Engineer: How does an antibody grip a surface where lysines lie among hydrophobic side chains, so that covering the oily parts risks burying charge? The target is a Flavobacterium plasmid stabilization system protein.

Target sequence: MRAKVKFALHVKQDIKQATTWYNQAQKGLGTRFFKNIKEEINFIANQPECFQIRYETIHVAVIKIFPYTIHYQFLKSENTIIILGVFHTSIHPEKWTKRL

Starting antibody Fv: VH: QVQLVQSGAEVKKPGSSVKVSCKASGGTISTDDINWVRQAPGQGLEWMGGIDVNLRRINYAQKFQGRVTITADKSTSTAYMELSSLRSEDTAVYYCARADHVISNLSYYFGVWGQGTTVTVSS VL: QSVLTQPPSASGTPGQRVTISCSGSSSMIGFFGFNWYQQLPGTAPKLLIYDNNKRASGVPDRFSGSKSGTSASLAISGLQSEDEADYYCAAPDVSTESYVFGGGIKLTVL

Analyst: Every structure and binding change here is a computational prediction, not an observation. Numbering is sequential along each chain.

Engineer: Heavy-chain His101 lies against target Val5, Lys6 and Phe7 and hydrogen-bonds to Lys12. Tighter or looser binding after changing histidine 101 to leucine?

Analyst: Far looser, as predicted, with no reliable pose. Losing the polar ring may matter in these surroundings.

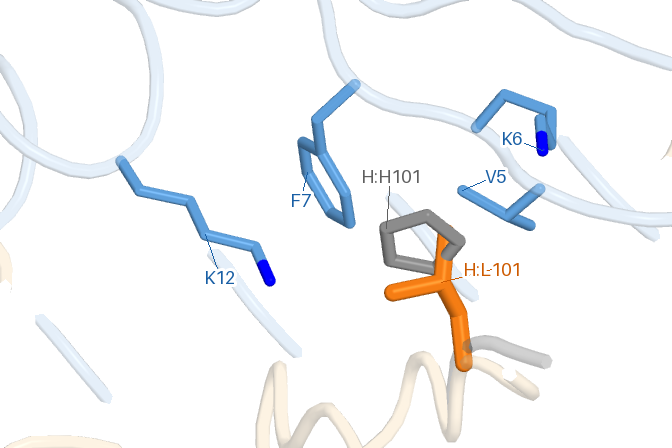
Heavy-chain histidine 101 (gray) to leucine (orange), with target Val5, Lys6, Phe7 and Lys12 (blue). Dashes in these pictures mark polar contacts in a single prediction; only those that persist from model to model count as bonds in the text.

Engineer: Take heavy-chain histidine 101 to methionine plus aspartate 32 to glutamine. Asp32 salt-bridges target Lys6, near Glu78. True or false: this mutant binds less tightly.

Analyst: True, far less in the model. Its placement is uncertain, and neither change can be blamed separately.

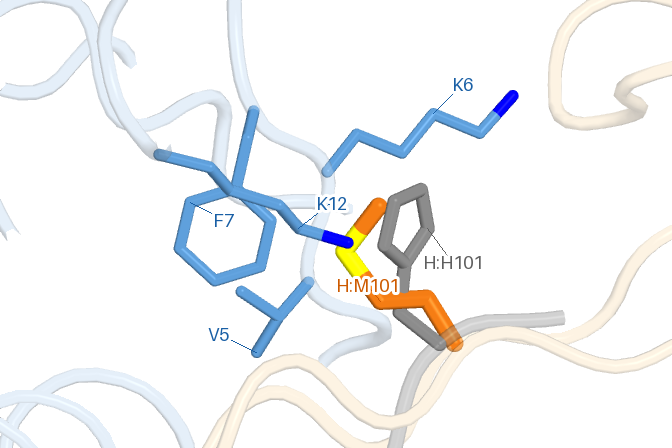
Heavy-chain histidine 101 to methionine, overlaid on the earlier pose, with target Val5, Lys6, Phe7 and Lys12.

Engineer: Heavy-chain Ser30 has no steady contact, while Asn54 hydrogen-bonds to target Lys6 and touches Leu75. With serine 30 to threonine and asparagine 54 to glutamate, would binding remain the same?

Analyst: No, predicted binding falls sharply, leaving no dependable pose. Target Glu78 might repel the glutamate.

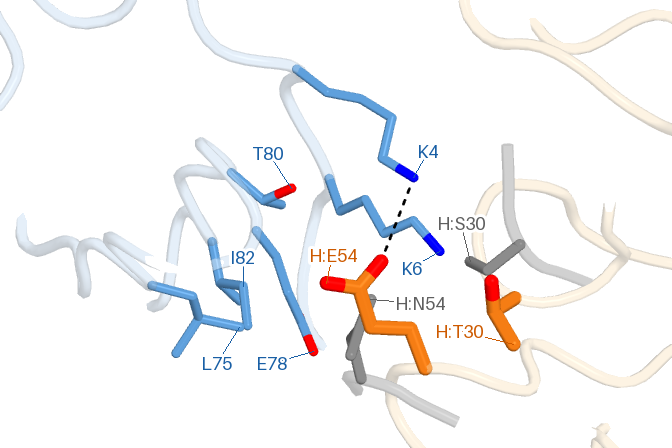
Heavy-chain serine 30 to threonine and asparagine 54 to glutamate, near target Lys6, Leu75 and Glu78.

Engineer: Heavy-chain Ser107 grazes target Lys12. Is the binder worse after serine 107 to glycine?

Analyst: No, it is predicted to bind better and becomes the running best. The contact stays marginal and doesn't explain the gain; perhaps glycine eases the loop's bend.

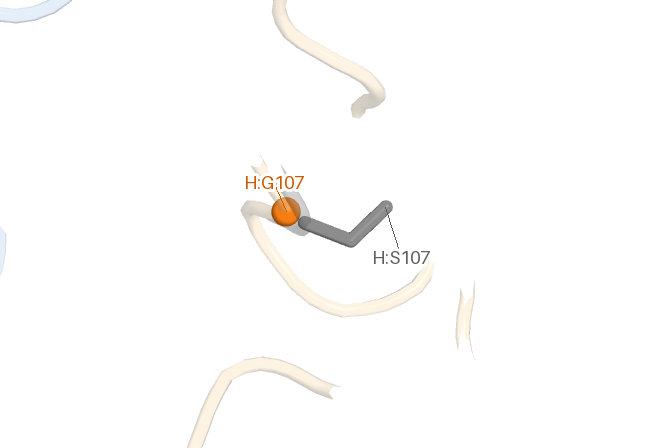
Heavy-chain serine 107 to glycine, with no target residue close enough to draw.

Engineer: Heavy-chain Asp33 just reaches target Lys6. Tighter or looser after aspartate 33 to tyrosine?

Analyst: Much looser in the model, without a settled pose. A bulky neutral ring may suit that lysine less than a small acid.

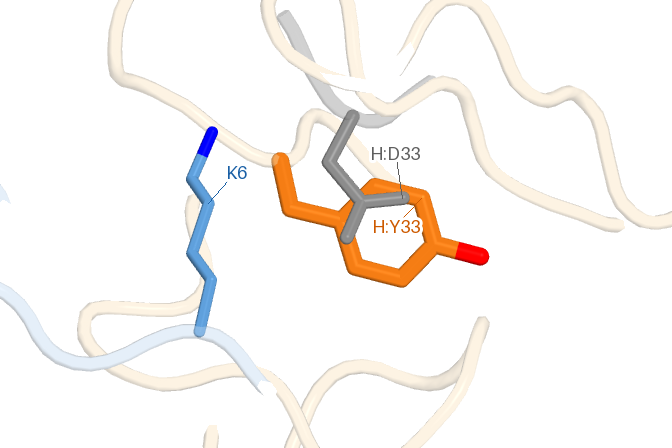
Heavy-chain aspartate 33 to tyrosine, with target Lys6.

Engineer: Heavy-chain Tyr108 brushes target Lys12. True or false: tyrosine 108 to glutamate weakens binding.

Analyst: True, as computed. Glutamate also only brushes it. Heavy-chain Asp32 gains a salt bridge to target Lys4, but heavy-chain Asn54 and His101 lose contacts, suggesting an indirect shift.

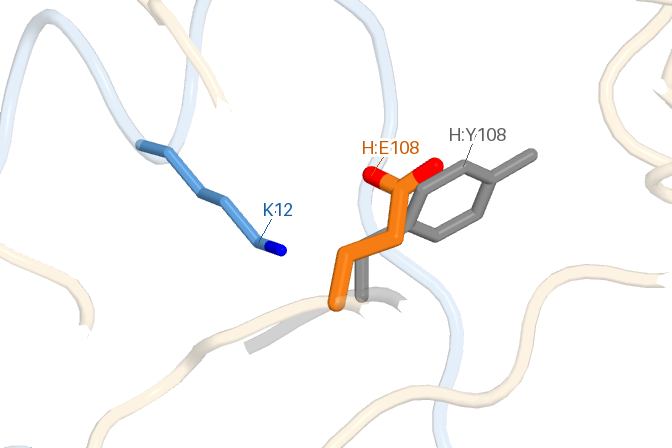
Heavy-chain tyrosine 108 to glutamate, with target Lys12.

Engineer: Heavy-chain Asp52 salt-bridges target Lys6, and heavy-chain Ser104 has a backbone hydrogen bond to target Lys38. Would binding hold after aspartate 52 to glutamate and serine 104 to isoleucine?

Analyst: No, predicted binding drops steeply, and the pose is unresolved. The salt bridge may need the shorter acid, though either change could be responsible.

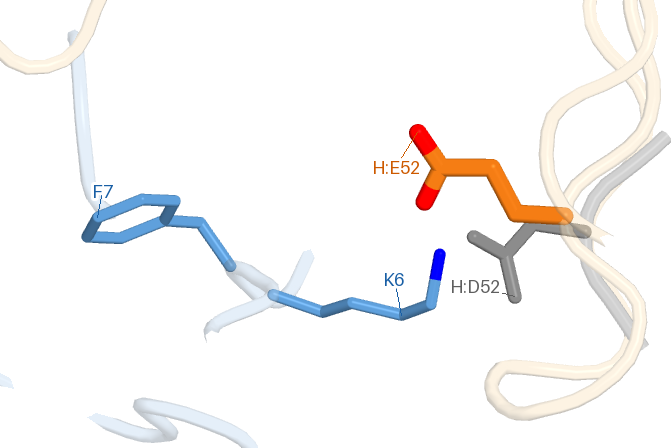
Heavy-chain aspartate 52 to glutamate, with target Lys6 and Phe7.

Engineer: Light-chain Phe32 rests against target Lys12, Lys16 and Phe34. Is the binder worse with phenylalanine 32 to leucine plus heavy-chain histidine 101 to leucine?

Analyst: Yes, far worse by prediction, with no trustworthy pose to show why.

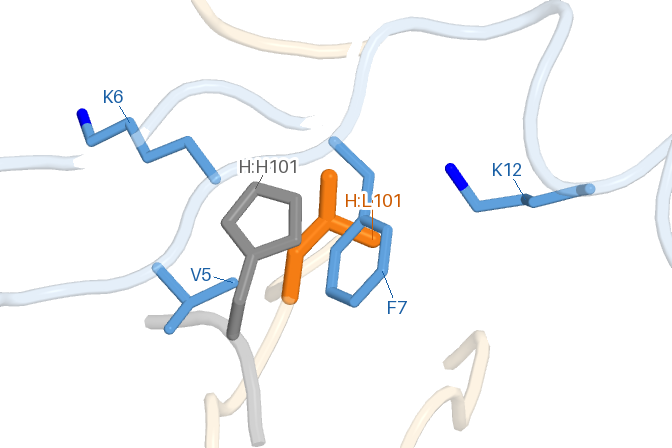
Heavy-chain histidine 101 to leucine, with target Val5, Lys6, Phe7 and Lys12.

Engineer: In the running best, heavy-chain His101 touches target Val5, Lys6 and Phe7. Tighter or looser with histidine 101 to leucine alone?

Analyst: Far looser, the model says. Leucine keeps target Val5 and Phe7, but both it and heavy-chain Asn54 let go of target Lys6, which may explain the loss.

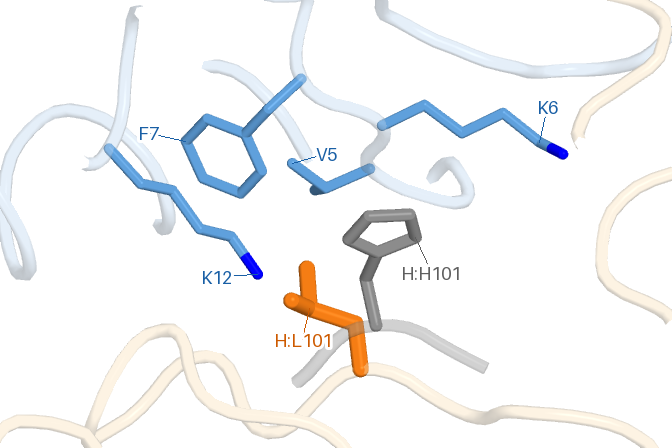
Heavy-chain histidine 101 to leucine, beside target Val5, Lys6, Phe7 and Lys12.

Engineer: Heavy-chain Asn54 currently hydrogen-bonds to target Lys6 and Glu78 and touches Leu75. True or false: heavy-chain asparagine 54 to isoleucine with histidine 101 to leucine binds less tightly.

Analyst: False; predicted binding tightens, and both changes carry forward. Isoleucine nestles against target Lys6, Leu75, Glu78 and Thr80, while heavy-chain Ser30 and Thr31 gain hydrogen bonds. Only isoleucine distinguishes this mutant from the previous one, so its hydrophobic packing probably makes the leucine workable.

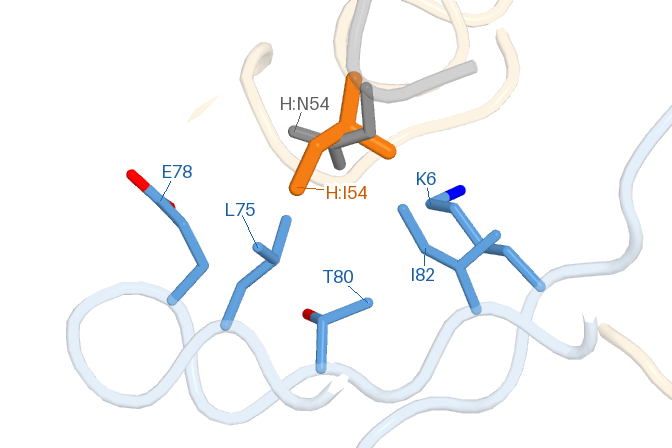
Heavy-chain asparagine 54 to isoleucine, with target Lys6, Leu75, Glu78 and Thr80.

Engineer: Heavy-chain Asn105 skims target Phe34 and Lys38; light-chain Ser95 skims target Gln13. With asparagine 105 to glycine and serine 95 to isoleucine, would binding stay the same?

Analyst: No, it is expected to decrease. The new isoleucine meets target Gln13, but heavy-chain Ile54 leaves target Leu75, and heavy-chain Ser30 and Thr31 lose hydrogen bonds. Those losses may outweigh the gains.

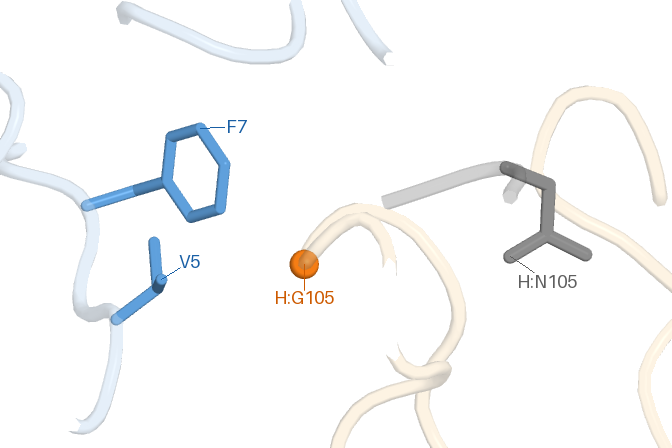
Heavy-chain asparagine 105 to glycine, the old binder overlaid on the new pose, with target Val5 and Phe7.

Engineer: Heavy-chain Ile54 contacts target Lys6, Leu75, Glu78 and Thr80. Is the binder worse after isoleucine 54 to leucine?

Analyst: No, modelled binding improves, making this the running best. Leucine keeps those contacts except target Glu78. Branching farther from the backbone may fit better and keep hydrocarbon off that acid.

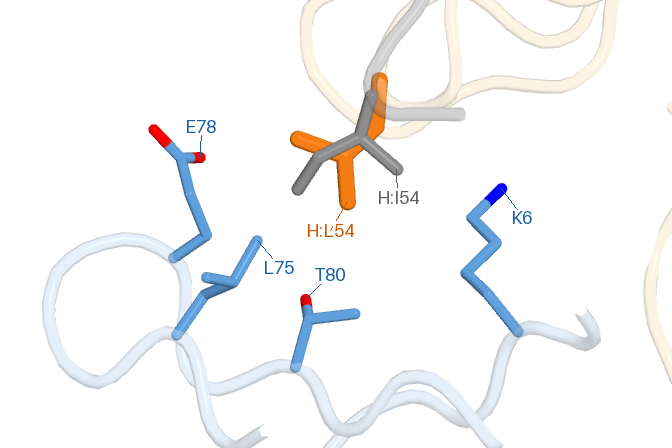
Heavy-chain isoleucine 54 to leucine, with target Lys6, Leu75, Glu78 and Thr80.

Engineer: Heavy-chain Leu101 touches target Val5 and Phe7; light-chain Phe31 touches target Lys16, Thr19 and Phe34. Tighter or looser after leucine 101 to phenylalanine and phenylalanine 31 to tyrosine?

Analyst: Far looser, by prediction. The new phenylalanine keeps leucine's partners, but tyrosine retains only target Lys16, and heavy-chain Leu106 loses target Phe7. Added bulk at either position may disturb the fit.

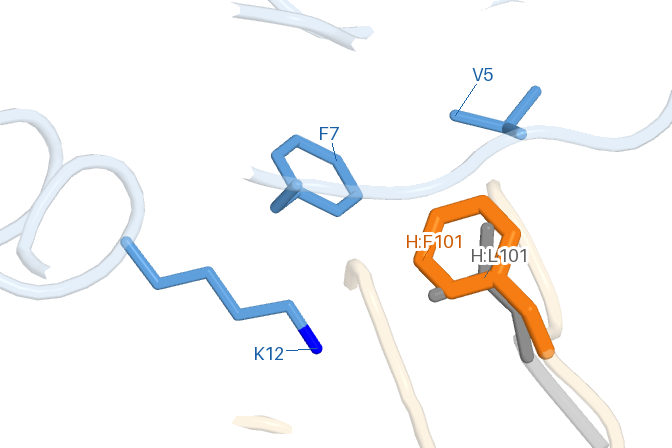
Heavy-chain leucine 101 to phenylalanine, with target Val5, Phe7 and Lys12.

Engineer: Heavy-chain Ile103 leans on target Ile41, and light-chain Met28 on target Lys16. True or false: isoleucine 103 to histidine with methionine 28 to aspartate weakens binding.

Analyst: False; computed binding strengthens, and both join the running best. Aspartate salt-bridges target Lys16, while histidine only grazes target Arg2. Heavy-chain Asp33 gains a salt bridge to target Lys6, and heavy-chain Leu101 pairs backbones with target Val5. Charge pairing plausibly helps, but neither change is isolated.

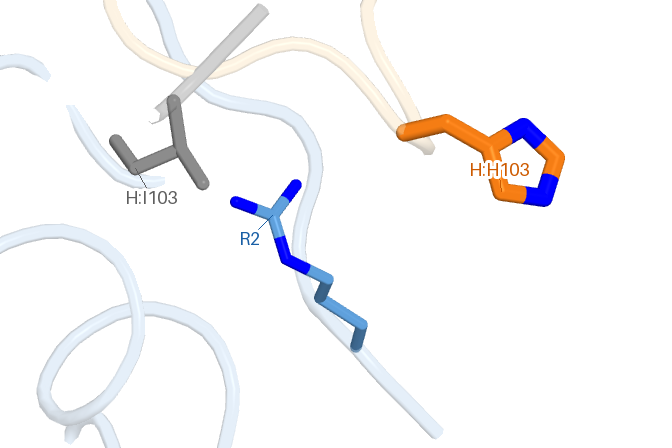
Heavy-chain isoleucine 103 to histidine, the old binder overlaid on the new pose, with target Arg2.

Engineer: Light-chain Ser27 hardly reaches target Lys16. If serine 27 to glutamate were the only difference, would binding remain the same?

Analyst: Yes, roughly, in the prediction, so serine stays. Glutamate forms no salt bridge and probably remains mostly in water.

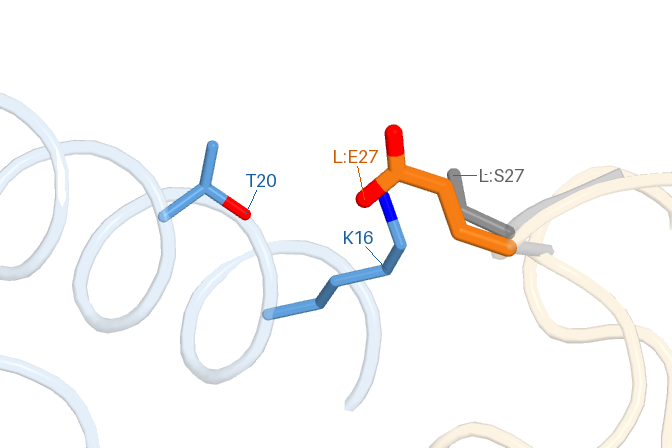
Light-chain serine 27 to glutamate, with target Lys16 and Thr20.

Engineer: Heavy-chain Asp32 now salt-bridges target Lys4. Is the binder worse after aspartate 32 to tyrosine?

Analyst: Yes, it is predicted to bind worse. Tyrosine lies against that lysine and packing grows elsewhere, apparently without repaying the lost charge pair.

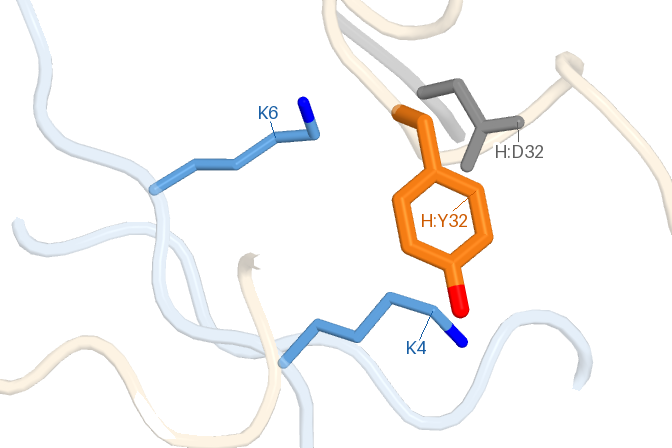
Heavy-chain aspartate 32 to tyrosine, with target Lys4 and Lys6.

Engineer: Heavy-chain Val102 and Ser104 make backbone hydrogen bonds to target Arg2, and the valine touches target Lys4. Tighter or looser after valine 102 to isoleucine and serine 104 to asparagine?

Analyst: Neither, really, as modelled, so neither is kept. Those contacts persist, and asparagine adds a hydrogen bond to target Val5's backbone, perhaps merely replacing one to water.

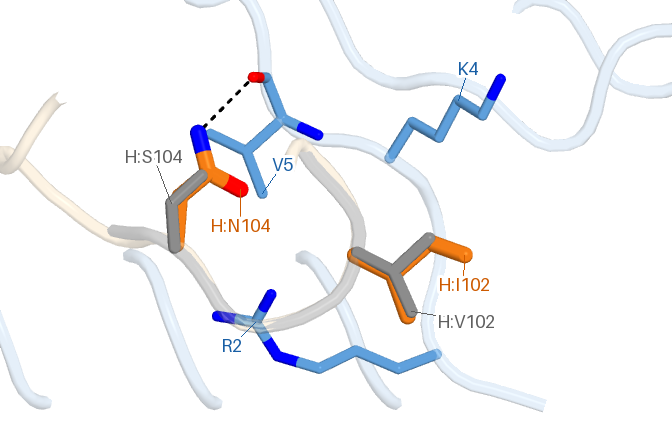
Heavy-chain valine 102 to isoleucine and serine 104 to asparagine, with target Arg2, Lys4 and Val5.

Engineer: Which design ranks highest overall?

Analyst: The one with heavy-chain Leu54, Leu101, His103 and Gly107 and light-chain Asp28, predicted to bind far better than the start.

Its sequence: VH: QVQLVQSGAEVKKPGSSVKVSCKASGGTISTDDINWVRQAPGQGLEWMGGIDVLLRRINYAQKFQGRVTITADKSTSTAYMELSSLRSEDTAVYYCARADLVHSNLGYYFGVWGQGTTVTVSS VL: QSVLTQPPSASGTPGQRVTISCSGSSSDIGFFGFNWYQQLPGTAPKLLIYDNNKRASGVPDRFSGSKSGTSASLAISGLQSEDEADYYCAAPDVSTESYVFGGGIKLTVL

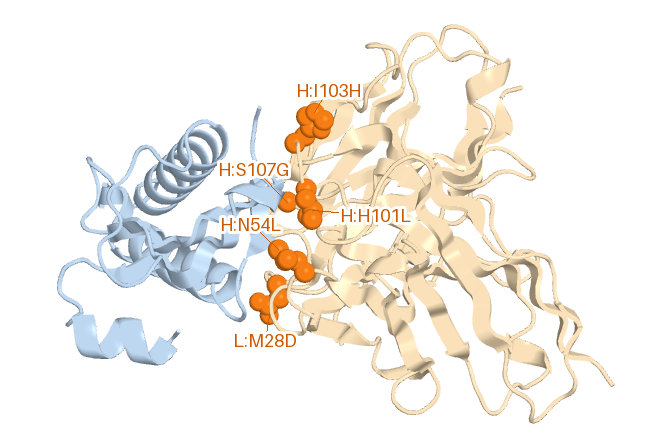
The final complex, target pale blue and binder pale orange, with side chains that differ from the start as orange spheres.

Engineer: What does this target want from a binder?

Analyst: The predictions favor short acids that actually reach its lysines: heavy-chain Asp32 for target Lys4, heavy-chain Asp33 and Asp52 for target Lys6, and light-chain Asp28 for target Lys16.

Between those charges they favor hydrophobic packing, with heavy-chain Leu54 on target Leu75, heavy-chain Leu106 on target Phe7, Phe34 and Ile41, and light-chain Phe31 and Phe32 around target Lys16 and Phe34. In the heavy chain, glycine suits position 107, and leucine at 101 fares well only alongside an aliphatic residue at 54.

They argue against tyrosine at heavy-chain 32 or 33 and glutamate at heavy-chain 108. Less certainly, since these come in paired changes, they disfavor glutamate at heavy-chain 52 or 54 and extra bulk at heavy-chain 101 or light-chain 31.